# Side-chain replacements in a minibinder against a DUF985 domain-containing protein

The target is a DUF985 domain-containing protein: MNKSYFNPLAPMDKEDLIRTLELAPHVEGGYFRQTKKASDTINLAGKGRALYTSIYFLLEETNPSHFHRLTADEIWYFHAGSPLTVHMITADGHYEAVTLGLDISKGQQLHYCVPKGTIWGSTVDKDYALVSCLVAPGFEFEDFELFERADLLATYPEHKEMIEHLTRY

The starting minibinder is: MEDLRALLKRRGGVKVEDLTEEEREVLRRLFERHGYAFEEDQINIMRQVYVVFKDDPEFQEFLRRVLERR

This is the structural model for those sequences.
């Protein structure tokens, strides 16, 4: 079987992608731009939220998504680049990981939904990965929690190496 | 004086919409200085940015002022 696949983004390096897609740095890590915020809203426990929001998100080997948590589900859709690993600490404290990418024969997934309440981040093996992320109900910064290293180490000492990798200090 | 981190956590954070225009300008400058895109919509400082800015003296003073006026 021919292992050469067409990749329409292959001519663009990550700097070209950042510029062309108008991505900006995010406190979580990587570069993003919101692409859509639904005009219809729902009420969730007295809080108004768009039905969904979506972003482009570009992550790098040296610029991962750091450990954070949302109060909504978030679906990541892989587009291009090197495989990306989603690292999760579940509600009961167990570590789980999923790899996003285009090589389905190696168990890479084209998309994955991180359930609300999961503590998670992501890494890229080399260069960059480009994804889209959908949050439903839509993202507001008040739903987003970025973790301090000391707090996670106190709670999950068994995950020390991953926590040190995916927190800033 | 009470630890700013503990006070911020007890208050559940600070939203950008509750800041004065002068306070928003300080926060915008902090984001710019640290190289991040500023989201003028709802930012909860404890959950979103504290870990990124906590060692910045301007952020510490900003946070003290905001928390003390409540």
């Amino acid at each position: 079987m021919n292992k050469s696949y067409f990749n329409p983004l292959a001519p663009m390096d990550k700097e070209d992608l950042i510029r062309t897609l108008e991505l900006a740095p995010h406190v979580e890590g990587g570069y993003f731009r919101q692409t859509k915020k639904a005009s219809d809203t729902i009420n969730l426990a007295g809080k108004g939220r768009a039905l969904y929001t979506s972003i482009y998100f570009l992550l790098e080997e040296t610029n991962p998504s750091h450990f954070h948590r949302l109060t909504a589900d978030e679906i990541w859709y892989f587009h291009a680049g090197s495989p990306l690993t989603v690292h999760m600490i579940t509600a009961d404290g167990h570590y789980e990981a999923v790899t996003l990418g285009l090589d389905i024969s190696k168990g890479q997934q084209l998309h994955y939904c991180v359930p609300k309440g999961t503590i998670w981040g992501s890494t890229v093996d080399k260069d960059y990965a480009l994804v889209s992320c959908l949050v439903a109900p839509g993202f507001e910064f008040e739903d987003f929690e970025l973790f301090e290293r000391a707090d996670l180490l106190a709670t999950y000492p068994e995950h020390k190496e991953m926590i040190e990798h995916l927190t800033r200090y | 004086m009470e630890d700013l981190r503990a006070l911020l956590k007890r208050r559940g954070g600070v939203k950008v919409e509750d800041l004065t225009e002068e306070e928003r300008e300080v926060l915008r400058r902090l984001f710019e200085r640290h190289g991040y895109a500023f989201e003028e919509d709802q930012i909860n400082i404890m959950r979103q940015v504290y870990v990124v800015f906590k060692d910045d003296p301007e952020f510490q003073e900003f946070l003290r002022r905001v928390l003390e006026r409540r």

Nothing here has been measured at the bench, so all structures and effects on binding are computed predictions.

## Y36I/Q48N/D55K

With Y36I/Q48N/D55K, the modelled interface improves over the starting design. Binder Asn48, on helix 4, keeps glutamine's hydrogen bonds to the backbone of target Phe141 and Phe144 with a shorter side chain. In the binder's loops, Ile36 retains tyrosine's contact with target Val27, and Lys55 newly reaches target Tyr169. Their contributions cannot be separated, and this variant becomes the template for further replacements.

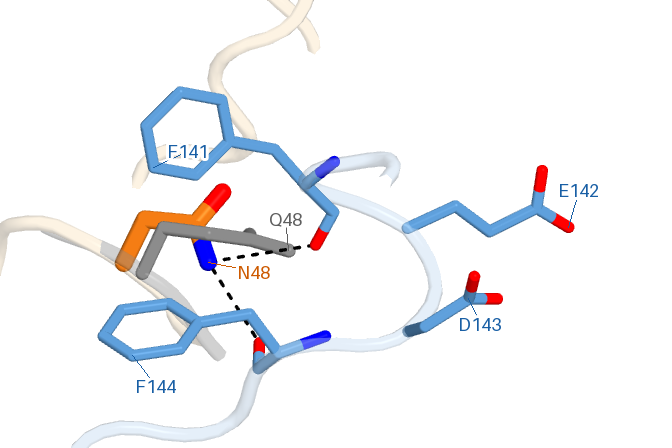
Q48N near target Phe141 and Phe144, with the old side chain gray, the new one orange and target residues blue. Each close-up shows one of several predicted models, with close polar atoms joined by dashes; the text counts only contacts that most of the models share.

## R47L/N48V/V52S

R47L/N48V/V52S is expected to be a much weaker binder. In the template, binder Arg47 and Asn48 hydrogen-bond to the target backbone, while Val52 rests against target Arg168. The variant cannot be placed reliably, but valine's inability to reproduce the Asn48 bonds is one plausible cause.

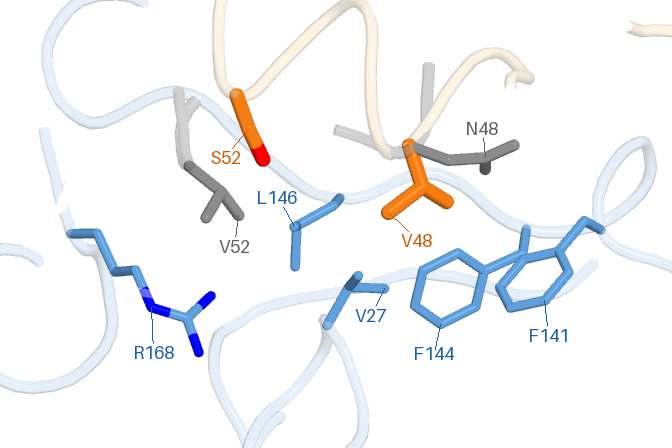
N48V and V52S with target Val27, Phe141, Phe144, Leu146 and Arg168.

## G35M/V51Y

The modelled interface deteriorates sharply with G35M/V51Y. The template's loop residue Gly35 grazes target Pro25, and its Val51 sits against target Leu146 and Glu148. Either larger side chain might crowd the interface, though without a dependable pose this remains a guess.

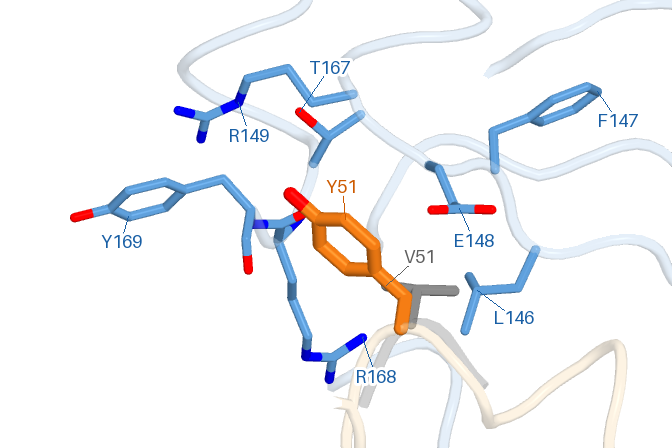
V51Y laid onto the template's pose, near target Leu146, Phe147 and Glu148.

## I43V/N48A/V49I

I43V/N48A/V49I gives a weaker predicted binder. Before the change, binder Ile43 contacts target Phe141 and binder Val49 brushes target Val27; afterwards, the docking is uncertain. Alanine removes the hydrogen-bonding amide at binder position 48, a likely cost, although the other replacements may contribute.

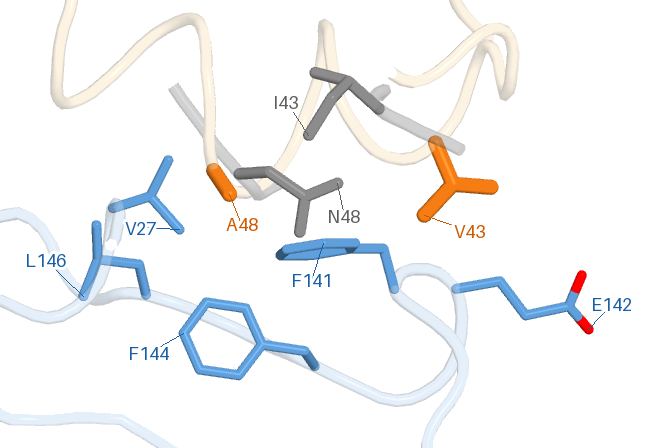
N48A and I43V beside target Phe141, Phe144 and Leu146.

## N48M/K55L

With N48M/K55L, the modelled interface deteriorates. Binder Leu55 still meets target Tyr169. Binder Met48 lies against target Val27, Phe141 and Phe144 but lacks asparagine's backbone hydrogen bonds, and binder Glu39 and Ile43 leave Phe141. Nonpolar contact seems a poor substitute for those bonds.

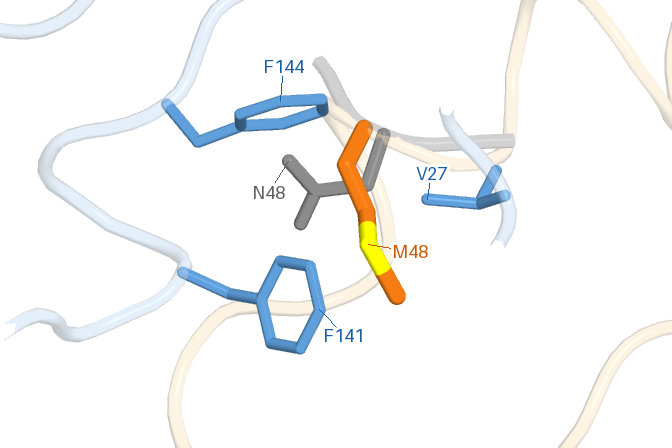
N48M among target Val27, Phe141 and Phe144.

## A37V/V51I

A37V/V51I is expected to bind more weakly. The template's Ala37 forms a main-chain hydrogen bond with target Pro25, and its Val51 fits against target Leu146 and Glu148. Branching at 37 could strain the loop, or isoleucine could be too bulky, but no trustworthy pose settles the matter.

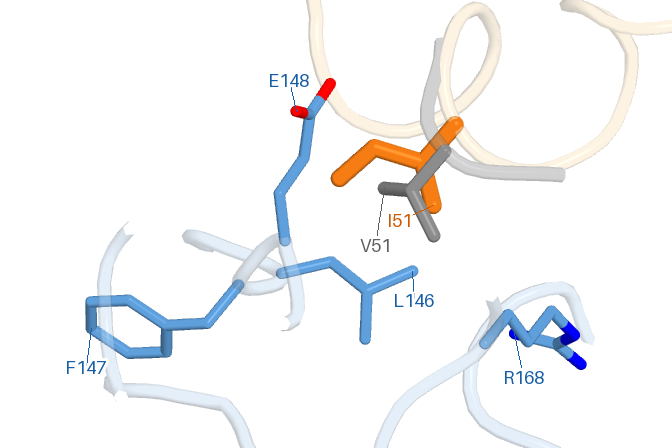
V51I with target Leu146, Phe147, Glu148 and Arg168.

## F31Y/V49A

The modelled interface deteriorates under F31Y/V49A. Binder position 31, on helix 2, has no persistent target contact either way, and Ala49 loses valine's light touch on target Val27. Binder Arg47 gains a salt bridge to target Glu145, but binder Asn48 loses its bond to target Phe141.

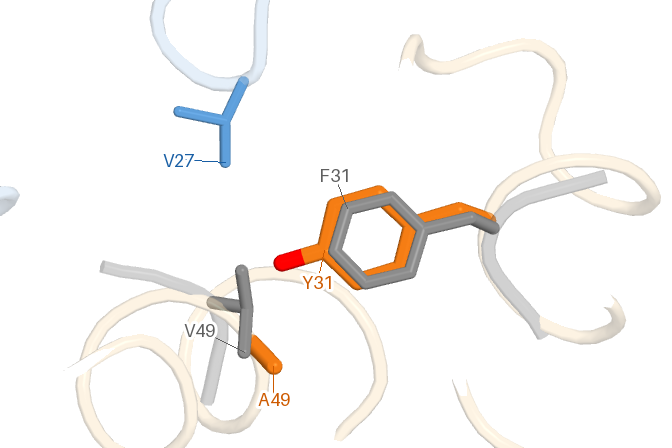
V49A and F31Y, shown with target Val27.

## F31Y

F31Y alone yields a stronger predicted binder and becomes the template. Tyr31 still makes no lasting target contact, so its effect is presumably indirect. Contacts shift both ways: binder Lys15, for example, gains a salt bridge to target Glu142, while binder Ile43 leaves target Phe141. The comparison implicates V49A in the previous variant, perhaps because helix 4 needs bulk there.

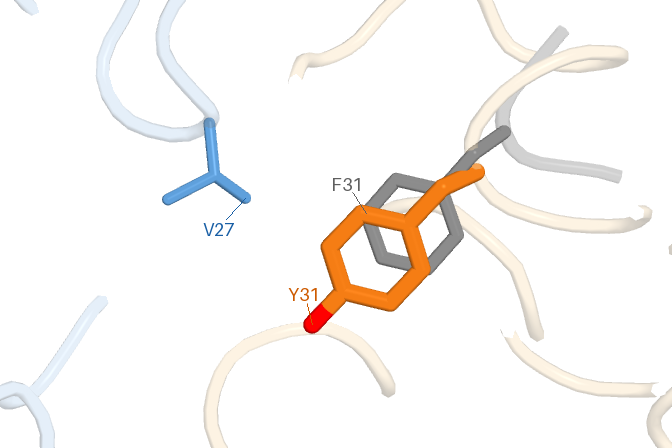
F31Y, shown with target Val27.

## V51N/K55V

A far weaker binder is predicted for V51N/K55V. The template's Val51 lies against target Leu146 and Glu148, and its Lys55 against target Tyr169. The variant finds no convincing placement. A polar amide may suit the leucine poorly, and valine may be too short to reach the tyrosine.

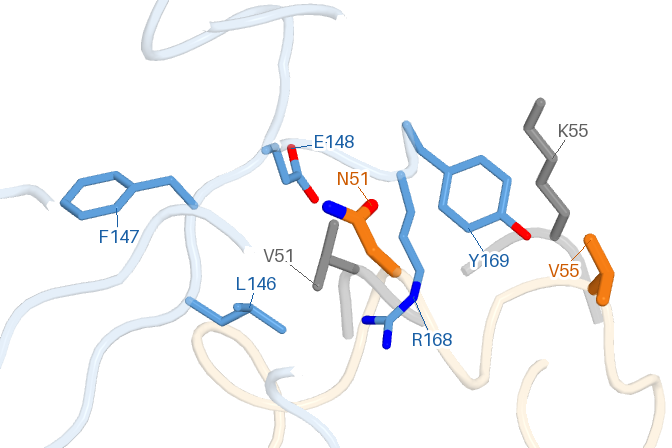
V51N and K55V near target Leu146, Glu148 and Tyr169.

## I45K/K54N

With I45K/K54N, the modelled interface improves, and both replacements are kept. Binder Ile45 only skims target Glu142, whereas Lys45 reaches from its loop to hydrogen-bond with the backbone of target Glu142 and Phe144. An ammonium group plausibly suits the carbonyls of this acidic stretch. Binder Asn54 gives up lysine's salt bridge to target Glu148, while binder Asn48 gains a bond to the backbone of target Leu146.

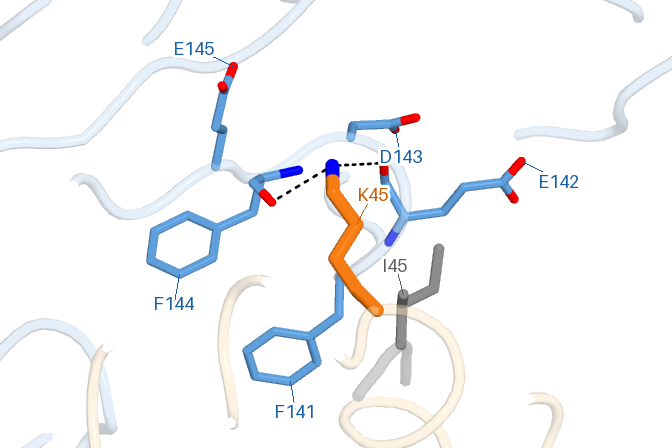
I45K beside the target stretch from Phe141 to Glu145.

## Y31F/Q42M

Y31F/Q42M is expected to be a stronger binder and takes over as the template. On binder helix 3, Met42 keeps glutamine's contact with target Phe141 and adds target Val27, a natural setting for a flexible, nonpolar chain. Binder position 31 reverts to phenylalanine, still off the interface. Methionine offers the easier explanation, but is not tested alone.

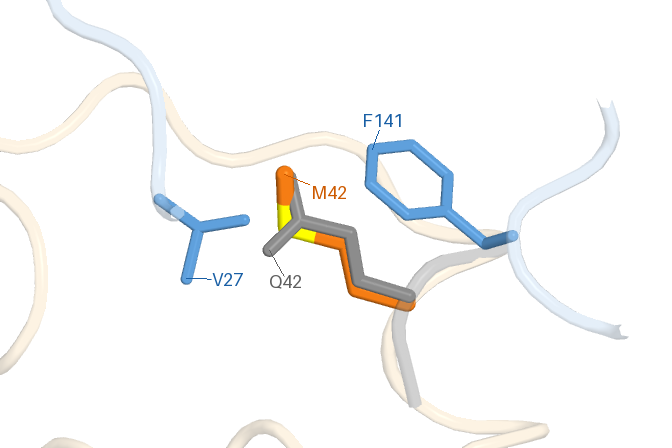
Q42M with target Val27 and Phe141.

## K45E/Y50Q

K45E/Y50Q makes the modelled interface deteriorate severely. Binder Glu45 cannot donate lysine's hydrogen bonds and brings negative charge close to target Glu142. Binder Gln50 loses tyrosine's contact with target Glu148, and binder Arg47 exchanges salt bridges to target Glu148 and Asp151 for backbone bonds. Repulsion and lost packing may both matter.

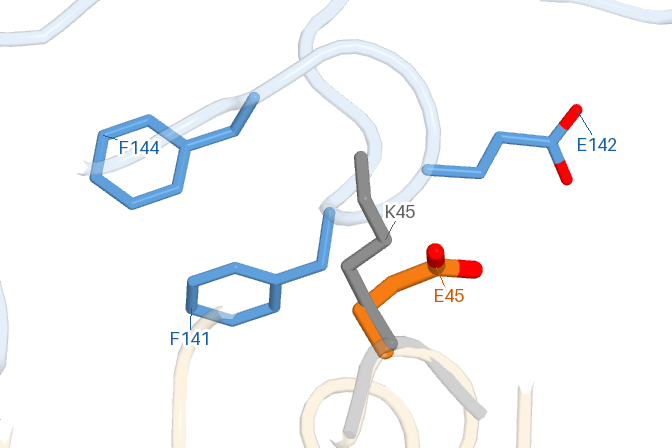
K45E beside target Phe141, Glu142 and Phe144.

## G35E/R47A/N48K

Predicted binding is much weaker for G35E/R47A/N48K. Alanine cannot make binder Arg47's salt bridges, and lysine probably cannot match binder Asn48's fit to the backbone of target Phe144 and Leu146. The binder also loses a flexible glycine near target Pro25. With no reliable pose, the causes stay unresolved.

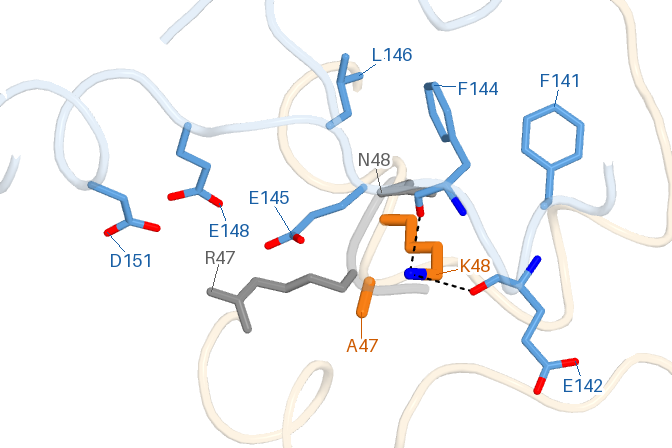
N48K and R47A with target Phe144, Leu146, Glu148 and Asp151.

## R47D/F53L

For R47D/F53L, the modelled interface deteriorates greatly. Binder Phe53 has only marginal contact with target Tyr169, whereas binder Arg47 pairs with target Glu148 and Asp151. An aspartate would be expected to repel those carboxylates, making it the likelier culprit, although the variant's placement is uncertain.

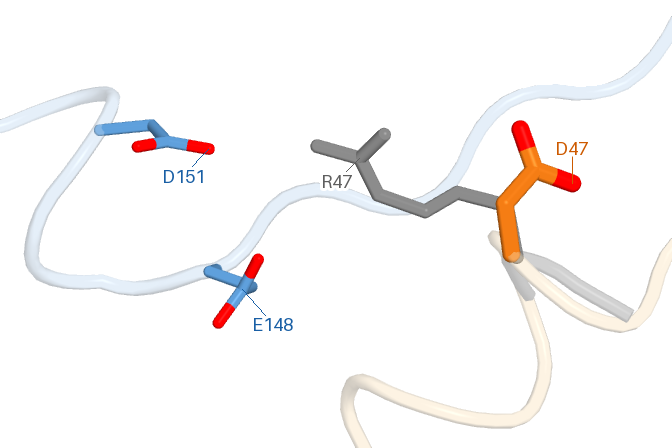
R47D laid onto the template's pose, near target Glu148 and Asp151.

## R5K/R24V/V49L

R5K/R24V/V49L produces a stronger predicted binder and is carried forward. On binder helix 1, Lys5 preserves arginine's salt bridges to target Glu148 and Asp151. Binder positions 24 and 49 have no sustained target contact before or after, so the contacts do not explain the gain.

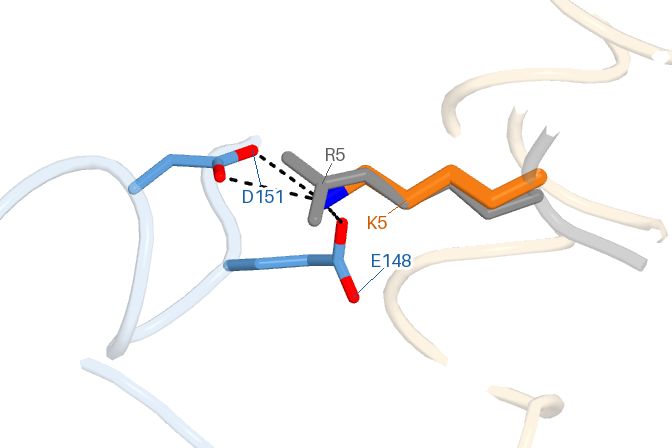
R5K with target Glu148 and Asp151.

## K5L/I36D/K55F

K5L/I36D/K55F is expected to bind far more weakly, and no credible pose emerges. Leucine cannot keep binder Lys5's salt bridges, and aspartate puts a charge where binder Ile36 meets the nonpolar target Val27. Phenylalanine also supplants the lysine beside target Tyr169. Any of these could contribute.

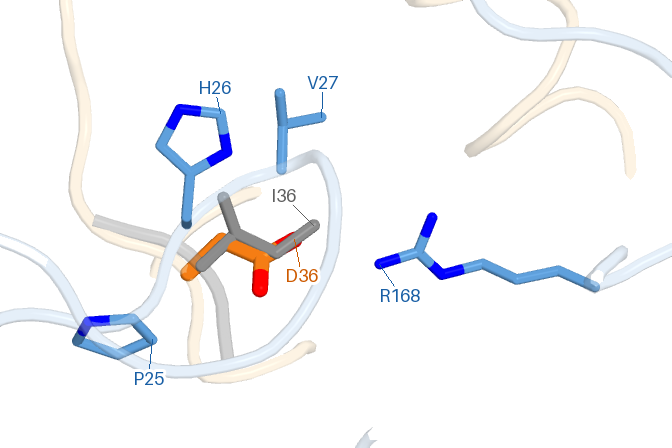
I36D laid onto the template's pose, near target Pro25, His26 and Val27.

## N54D

With N54D, the modelled interface deteriorates. Binder Asn54 only brushes target Glu148 and Tyr169, but the similarly sized aspartate brings a like charge close to Glu148. Repulsion is the probable cause, and the template keeps asparagine.

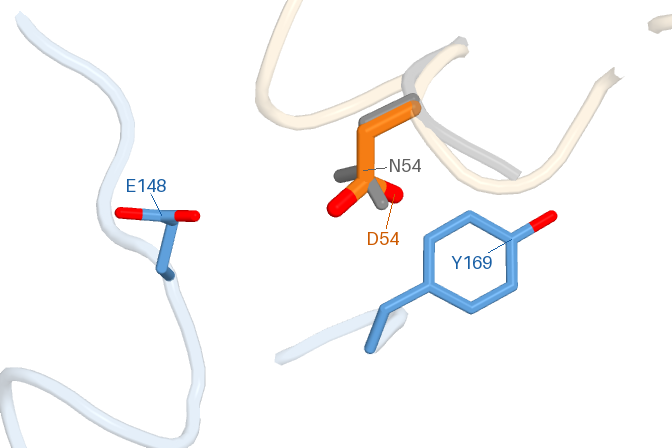
N54D beside target Glu148 and Tyr169.

## The final design and what the target favors

The best design is the R5K/R24V/V49L variant, which is expected to be a much stronger binder than the start. Altogether it carries R5K/R24V/Y36I/Q42M/I45K/Q48N/V49L/K54N/D55K.

Its sequence is: MEDLKALLKRRGGVKVEDLTEEEVEVLRRLFERHGIAFEEDMINKMRNLYVVFNKDPEFQEFLRRVLERR

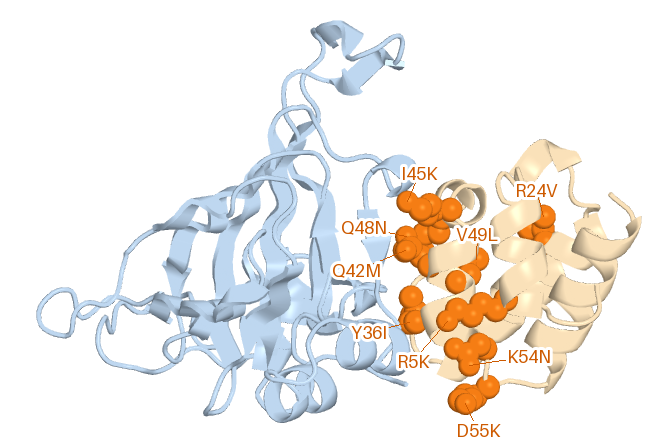
The final complex, with the target pale blue, the binder pale orange and side chains that differ from the start as orange spheres.

The predictions favor hydrogen-bond donors facing the target backbone at Glu142, Phe144 and Leu146, supplied by binder Lys45 and Asn48. They also favor positive charge at binder positions 5 and 47, near target Glu148 and Asp151.

Around these polar contacts, the preferred packing is largely nonpolar: binder Ile36 and Met42 at the target's Val27 and Phe141 patch, and a compact binder Val51 against target Leu146. Binder Ala37 bonds through its backbone to target Pro25, while binder Tyr50 and Lys55 rest on target Glu148 and Tyr169, respectively.

The predictions disfavor acidic side chains at binder positions 36, 45, 47 and 54, loss of the amide at 48, alanine at 49, and larger or polar residues at 51. Most of these preferences are inferred from combined replacements; only the penalties for Asp54 and Ala49 are isolated.